A phenylalanine juts from a loop of the target, an ACT domain-containing protein from Sphingomonadaceae, between a helix and an exposed strand edge. A 64-residue minibinder lays its own helix across this site and pairs its first strand with that edge. All structures and binding effects described here come from computation, and none has been measured.

Target sequence: MTIAVAPRAEAVPAAIAIEIEADVDLGVTSRLLDLLVTHDRFPRRMDLRREGRTMTVSLSLPAAGDNGGRLLAKMRQIPGVRRADAPTLDALP

Starting binder: NKEEEEIARYFERAFSRFFEKLKKKGIKPTPFVAIYIDEDKGTTRVFRFDEKGNVSFKFFRRKQ

Folding the sequences together gives this model.
Amino acid sequence: MTIAVAPRAEAVPAAIAIEIEADVDLGVTSRLLDLLVTHDRFPRRMDLRREGRTMTVSLSLPAAGDNGGRLLAKMRQIPGVRRADAPTLDALP
Amino acid sequence: NKEEEEIARYFERAFSRFFEKLKKKGIKPTPFVAIYIDEDKGTTRVFRFDEKGNVSFKFFRRKQ
């Protein structure tokens, strides 16, 4: 009897962390939420940190069939978003 | 102050619309936490949403 677990592409990661740097613009928050609706993604946590002219948004999302690449590309197109990255997604096998 | 209250209302409305849109799509809501930190003013707002979309919030201010 094998007790092997298959941690390959069939395994679903627990959570994806997305880090966003944006202008201080509350509309960015609404546009981010709209993207989550479009992609059927329900976050567990959203941290918004404002300092000076920069707003940093950290999102924690449950993993889904989409590996997050399309979502990140759309986030980068939002007016006011300077960058969006998913370091934890890149670290997953 | 009035600006801080406007920001809090904005986030409350934005998250409520978000929940409504997901509910209309039949997506099962799960508990959700949003935290807004203003480092310049030293304020923090925590918004907690339960599975039914009920919101509660807390406000913190750093001591001067």

Every replacement is made in the binder. Each candidate is built from and compared with the reference, the best design so far, which is initially the starting binder.

## Candidate 1

Which better describes the variant with Phe15 to Gly, Val33 to Met and Tyr36 to Glu: a stronger binder than the reference, or a weaker one?

Result: A far weaker one is predicted, so the reference stays. Originally, Phe15 in the binder's helix meets target Leu33 and Met46. On the first strand, Val33 forms backbone hydrogen bonds with target Arg44 and Met46, and Tyr36 rests against target Leu48. The variant cannot be placed reliably on the target. Losing aromatic side chains may strip away hydrophobic contact, but no replacement can be blamed individually.

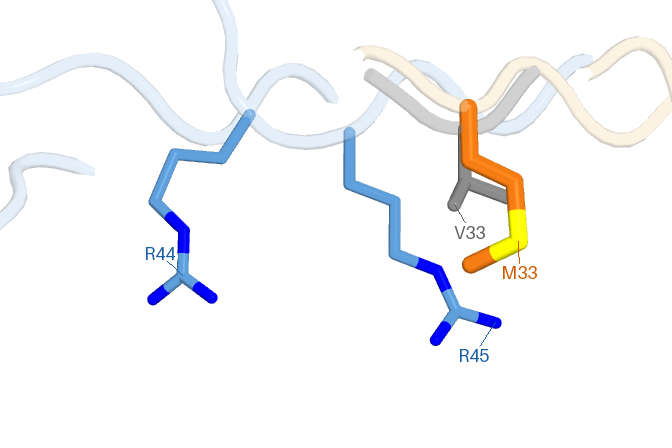
Val33 to Met, with the old side chain gray, the new one orange, and target Arg44 and Arg45 blue. Each close-up shows one of several predicted models, with close polar atoms joined by dashes; only those that persist from model to model count as bonds in the text.

## Candidate 2

Does combining Tyr10 to Val, Phe11 to His and Phe32 to Glu reduce binding to the target?

Result: Yes, predicted binding falls sharply, and the candidate is dropped. In the helix, Val10 still touches target Leu26 but lacks the tyrosine's hydrogen bonds. His11 hydrogen-bonds to target Thr29 while giving up Leu26 and Leu48. On the strand, Phe32 spans target Phe42 through Met46, whereas Glu32 only grazes Arg44. Together, these smaller or more polar residues probably bury too little nonpolar surface.

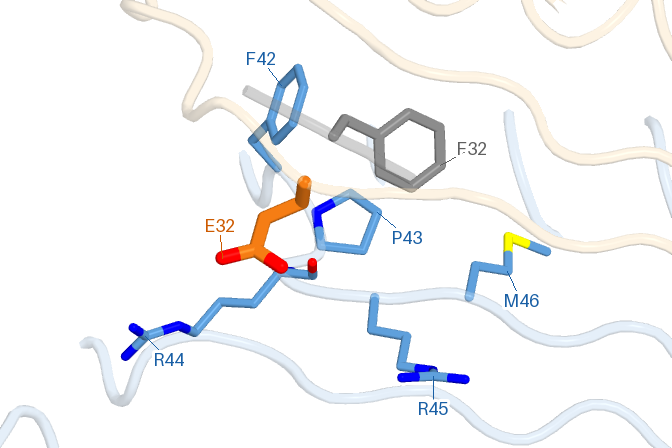
Phe32 to Glu beside target Phe42 through Met46.

## Candidate 3

Is the combination of Asn1 to Ser, Tyr10 to Phe and Lys23 to Arg likely to strengthen binding?

Result: No, it is predicted to be about neutral, and the reference stays. Binder positions 1 and 23 have no lasting target contact in either form. Phe10 loses the tyrosine's hydrogen bonds to target Leu26, Gly27 and Ser30 but lies against Leu26 and Thr29, suggesting that the hydroxyl is dispensable.

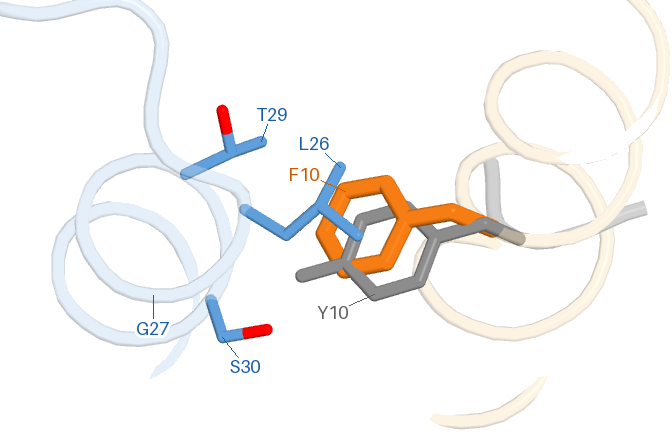
Tyr10 to Phe beside target Leu26, Gly27, Thr29 and Ser30.

## Candidate 4

Which better describes the Asp40 to Val variant: a stronger binder than the reference, or a weaker one?

Result: Neither; its computed binding is about equivalent, and it is set aside. This binder loop residue trades a hydrogen bond to the backbone of target Gly52 for faint contact with Arg50 and Gly52. A new salt bridge between binder Asp38 and target Arg50 may compensate.

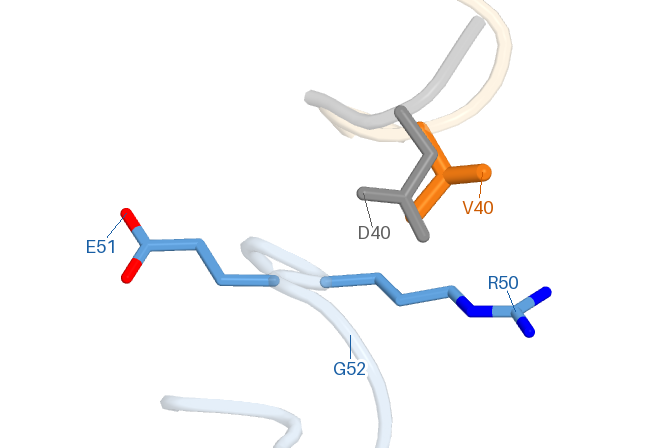
Asp40 to Val near target Arg50, Glu51 and Gly52.

## Candidate 5

Does Phe15 to Lys reduce binding to the target?

Result: Yes, it reduces predicted binding, so Phe15 stays. The ring reaches from the helix to target Leu33 and Met46, while lysine finds no stable partner. A charged side chain probably suits this greasy patch poorly. Nearby, binder Phe11 shifts from target Leu26 and Thr29 toward Met46.

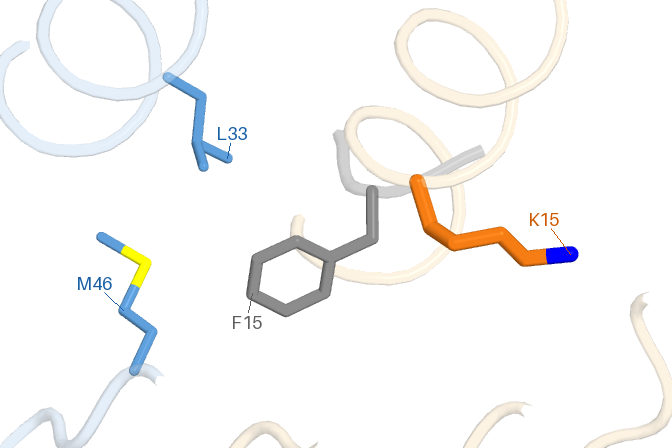
Phe15 to Lys beside target Leu33 and Met46.

## Candidate 6

Is Thr30 to Glu likely to strengthen binding?

Result: No, the modelled effect is roughly neutral, and the reference stands. In the loop after the binder's helix, threonine only brushes target Phe42. The longer glutamate makes fuller contact with that ring, without evident benefit.

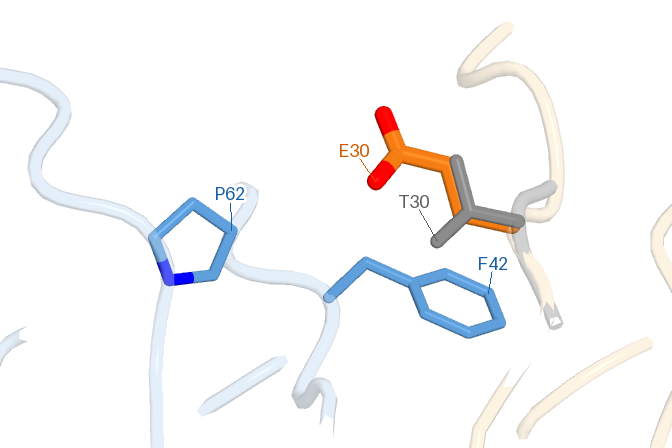
Thr30 to Glu near target Phe42 and Pro62.

## Candidate 7

Does Leu22 to Met make a stronger binder than the reference, or a weaker one?

Result: A stronger binder is predicted, and it becomes the reference. Near the end of the helix, leucine touches target Val37 and Phe42. Methionine keeps both and also reaches target Asp40 and Arg41. Its longer, unbranched side chain probably follows this target loop more closely.

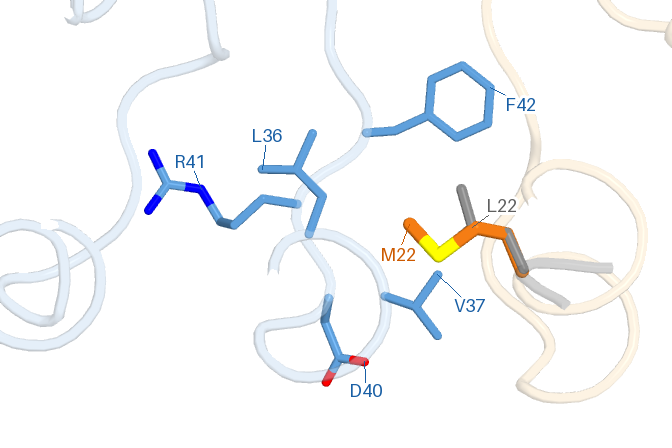
Leu22 to Met among target Leu36, Val37, Asp40, Arg41 and Phe42.

## Candidate 8

Does Phe19 to Met reduce binding to the target?

Result: No, computed binding holds, though the replacement is not kept. Both side chains extend from the helix to target Phe42, so this contact seems not to require an aromatic ring.

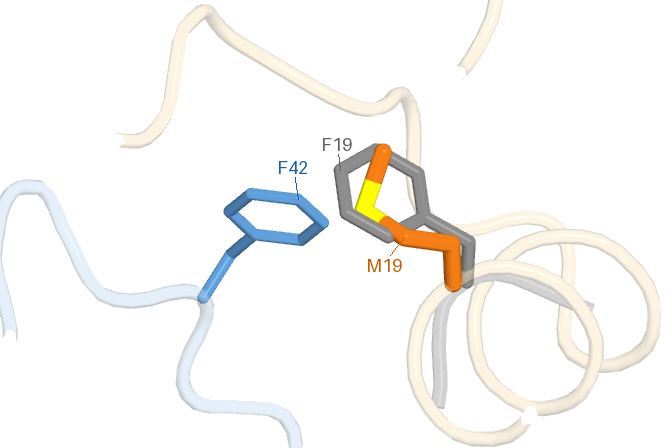
Phe19 to Met beside target Phe42.

## Candidate 9

Is Val33 to Ile likely to strengthen binding?

Result: No, it is expected to be about neutral, and Val33 stays. Isoleucine adds contact with target Arg45 and preserves the backbone hydrogen bonds to Arg44 and Met46. Both residues are beta-branched and suit a strand, which may be what matters here.

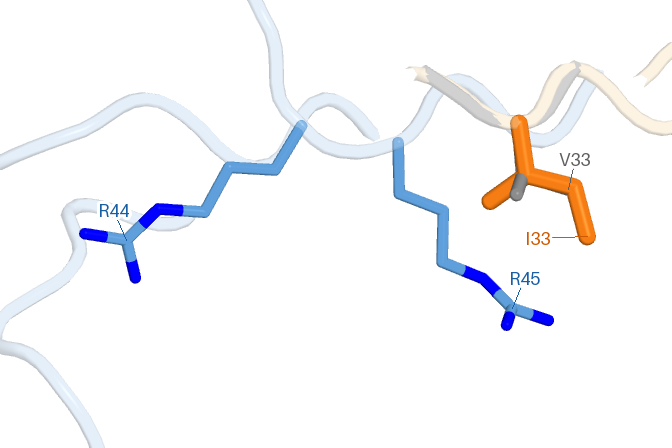
Val33 to Ile beside target Arg44 and Arg45.

## Candidate 10

Which better describes the variant with Lys21 to Arg, Asp40 to Val and Val55 to Ser: a stronger binder than the reference, or a weaker one?

Result: A stronger binder, by prediction, and all three replacements join Met22 in the new reference. In the helix, Arg21 retains the lysine's salt bridge to target Asp34 and its contact with Val37. Binder Val40 gives up contact with target Glu51 and the hydrogen bond to Gly52, merely skimming Arg50 and Gly52. Position 55, on the binder's third strand, has no persistent target contact either way. These contacts do not explain the gain or single out its source.

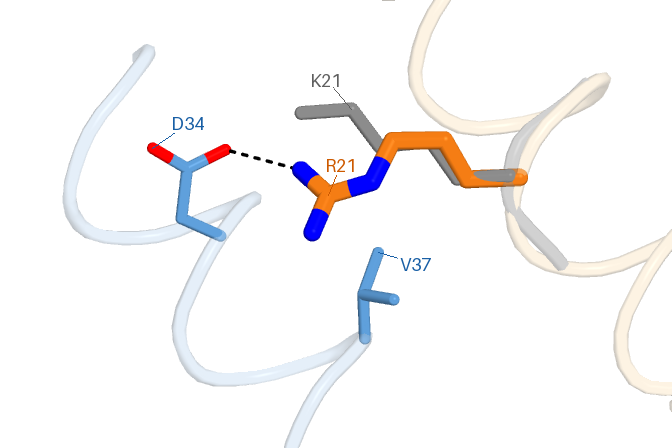
Lys21 to Arg beside target Asp34 and Val37.

## Candidate 11

Does combining Ile7 to Arg, Arg17 to Glu and Met22 to Arg reduce binding?

Result: Yes, it reduces modelled binding, and the candidate is dropped. All three sit in the binder's helix. Ile7 touches target Leu26, whereas Arg7 brings its positive charge near target Arg50. Arg22 keeps target Phe42 but loses Val37, Asp40 and Arg41. Position 17 engages the target in neither form. Repulsion and lost packing could both contribute.

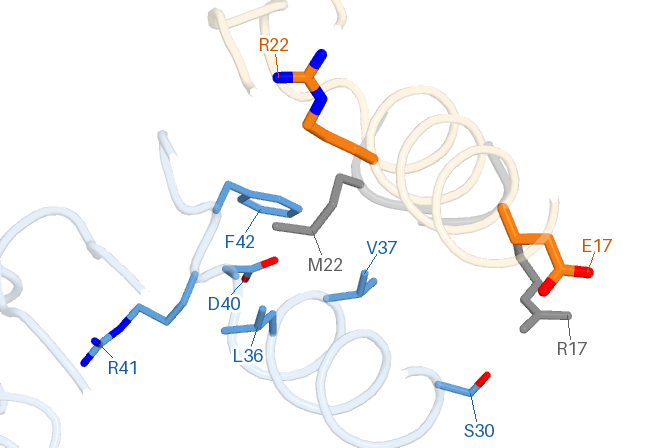
Met22 to Arg and Arg17 to Glu, with target residues including Val37, Asp40, Arg41 and Phe42.

## Candidate 12

Are Ile35 to Val, Ile37 to Val and Arg45 to Asn together likely to strengthen binding?

Result: No, the prediction is about neutral, and the reference stays. Val35 keeps the backbone hydrogen bonds to target Met46 and Leu48. Val37 keeps those to target Leu48 and Arg50, along with contact with Arg49. Backbone pairing presumably tolerates the shorter side chains. Binder position 45, on the second strand, makes no lasting target contact before or after.

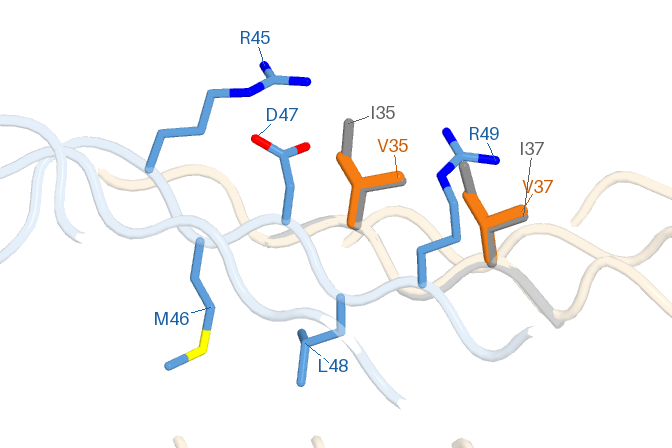
Ile35 to Val and Ile37 to Val along target Arg45 through Arg49.

## Candidate 13

Is the Pro29 to Ala variant a stronger binder than the reference, or a weaker one?

Result: A weaker one is predicted, so Pro29 stays. Both residues touch target Phe42 from the loop after the binder's helix, and the contacts leave the loss unexplained.

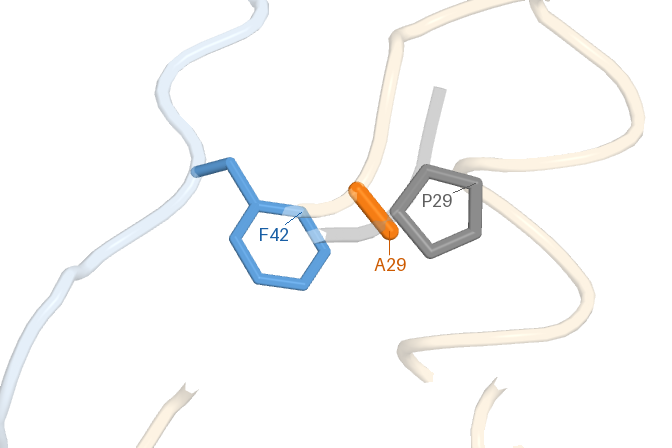
Pro29 to Ala beside target Phe42.

## Candidate 14

Does Pro31 to Asn reduce binding to the target?

Result: No, predicted binding holds, and the reference is unchanged. Either residue in this binder loop only grazes target Pro43 and Arg44, so there is probably little contact to lose.

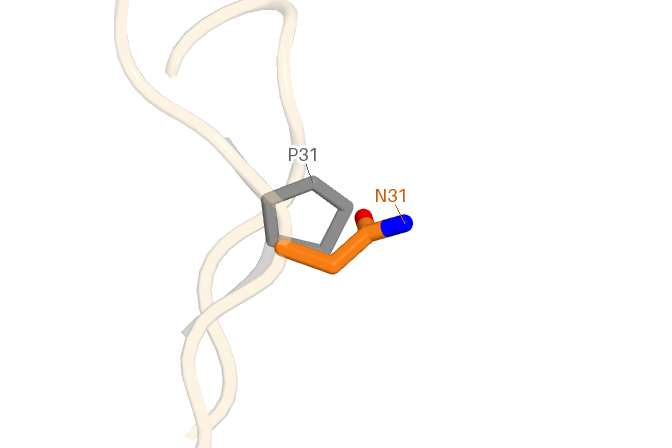
Pro31 to Asn, with no target residue near enough to be drawn.

## Candidate 15

Is the combination of Pro29 to Ala, Thr30 to Glu and Phe49 to Ser likely to strengthen binding?

Result: No, it is computed to be roughly neutral and is not kept. Ala29 meets target Phe42 more lightly than proline does, and Glu30 brushes Phe42 but no longer Pro43. Ser49, on the binder's second strand, gains a faint contact with the same ring. Binder Phe11 loses its contacts, while Phe15 gains target Thr29 and Met22 gains target Leu36. Since Pro29 to Ala alone weakens predicted binding, its companions appear to offset the cost, though how is unclear.

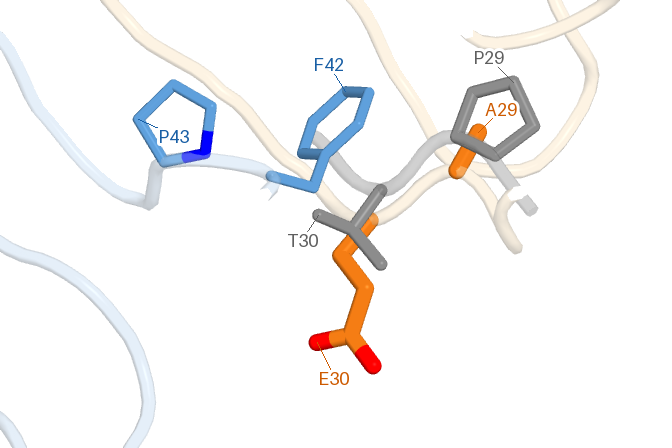
Thr30 to Glu and Pro29 to Ala near target Phe42 and Pro43.

## Candidate 16

Which better describes the Ile37 to Val variant: a stronger binder than the reference, or a weaker one?

Result: Neither; it is predicted to bind about equally, and Ile37 stays. Valine preserves the strand pairing with target Leu48 and Arg50 and still rests against Arg49. Isoleucine's extra methyl group seems unnecessary.

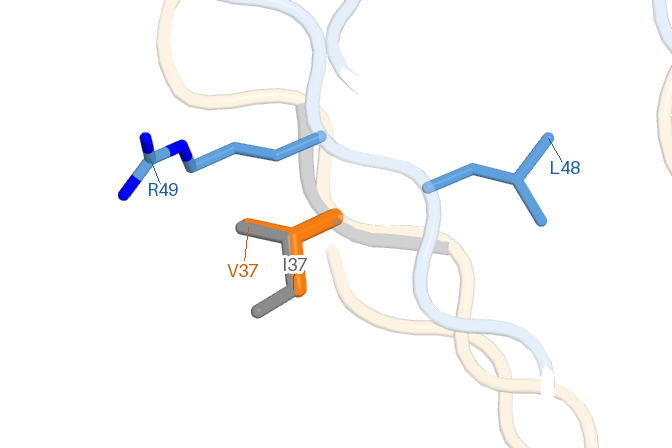
Ile37 to Val beside target Leu48 and Arg49.

## Candidate 17

Does combining Tyr10 to Trp, Arg17 to Met and Asp38 to Glu reduce binding?

Result: No, modelled binding holds, and the reference stands. In the helix, Trp10 lacks the tyrosine's hydrogen bonds but covers target Leu26, Thr29 and Ser30, while position 17 remains unengaged. On the strand, Glu38 loses the aspartate's salt bridge to target Arg50. Either that bridge matters little or other contacts compensate.

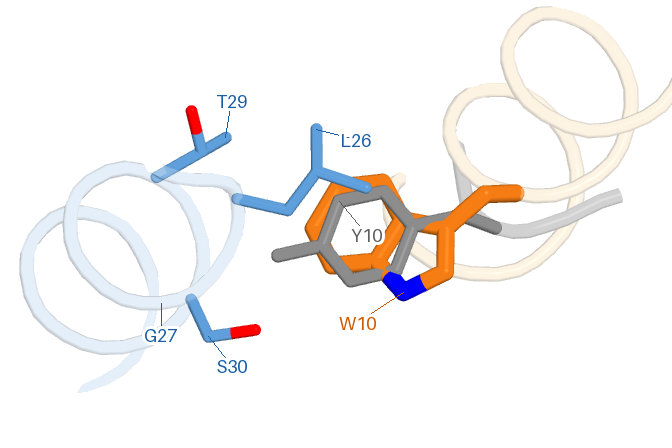
Tyr10 to Trp beside target Leu26, Gly27, Thr29 and Ser30.

## Candidate 18

Is Ile7 to Asp likely to strengthen binding?

Result: No, it is predicted to weaken it, so Ile7 stays. Aspartate still touches target Leu26 from early in the helix, but a charge probably fits poorly against that nonpolar side chain. Binder Tyr10 also loses its hydrogen bonds, although the tolerance for Phe and Trp there argues against that as the main cause.

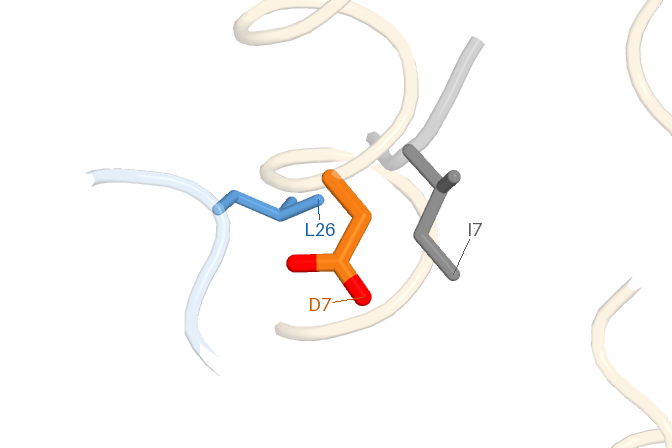
Ile7 to Asp beside target Leu26.

## The final design

Candidate 10 is the best overall and is predicted to bind more strongly than the starting binder. It carries Lys21 to Arg, Leu22 to Met, Asp40 to Val and Val55 to Ser.

Final sequence: NKEEEEIARYFERAFSRFFERMKKKGIKPTPFVAIYIDEVKGTTRVFRFDEKGNSSFKFFRRKQ

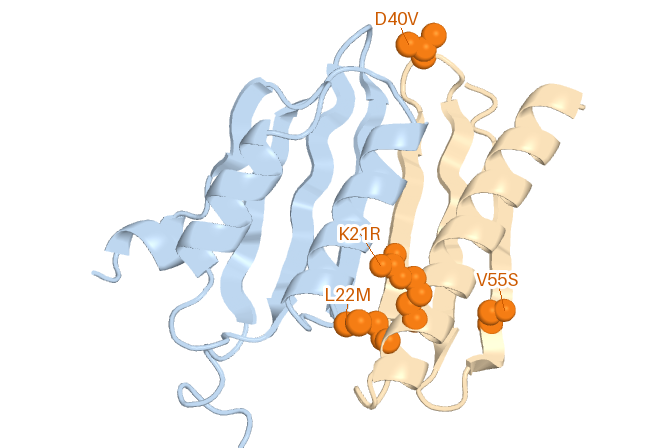
The final complex, with the target pale blue, the binder pale orange and side chains that differ from the start as orange spheres.

## What this target wants

The predictions favor a binder helix with a broad hydrophobic face. Ile7 and an aromatic residue at position 10 cover target Leu26, while Phe15 meets target Leu33 and Met46. Binder Phe11 and Phe32 extend the nonpolar surface, though they are tested only in combination, and Phe18 does so untested. Around target Phe42, the predictions favor flexible Met at binder position 22, the only replacement that helps on its own, with Phe or Met at 19 and Pro as the safer choice at 29.

They also favor keeping the backbone pairing along target Arg44 to Arg50, where Val or Ile serves at binder positions 33, 35 and 37. Complementary charges line the modelled rim: binder Arg21 faces target Asp34, binder Lys25 faces target Asp40, and binder Asp38 and Glu39 face target Arg50 and Arg49, although none is shown to be essential.

The predictions argue against Asp at binder position 7, Lys at 15 and removing several interface aromatics at once. Arg at 7 and 22 also looks unfavorable, with the caution that these are tested only within one combined candidate.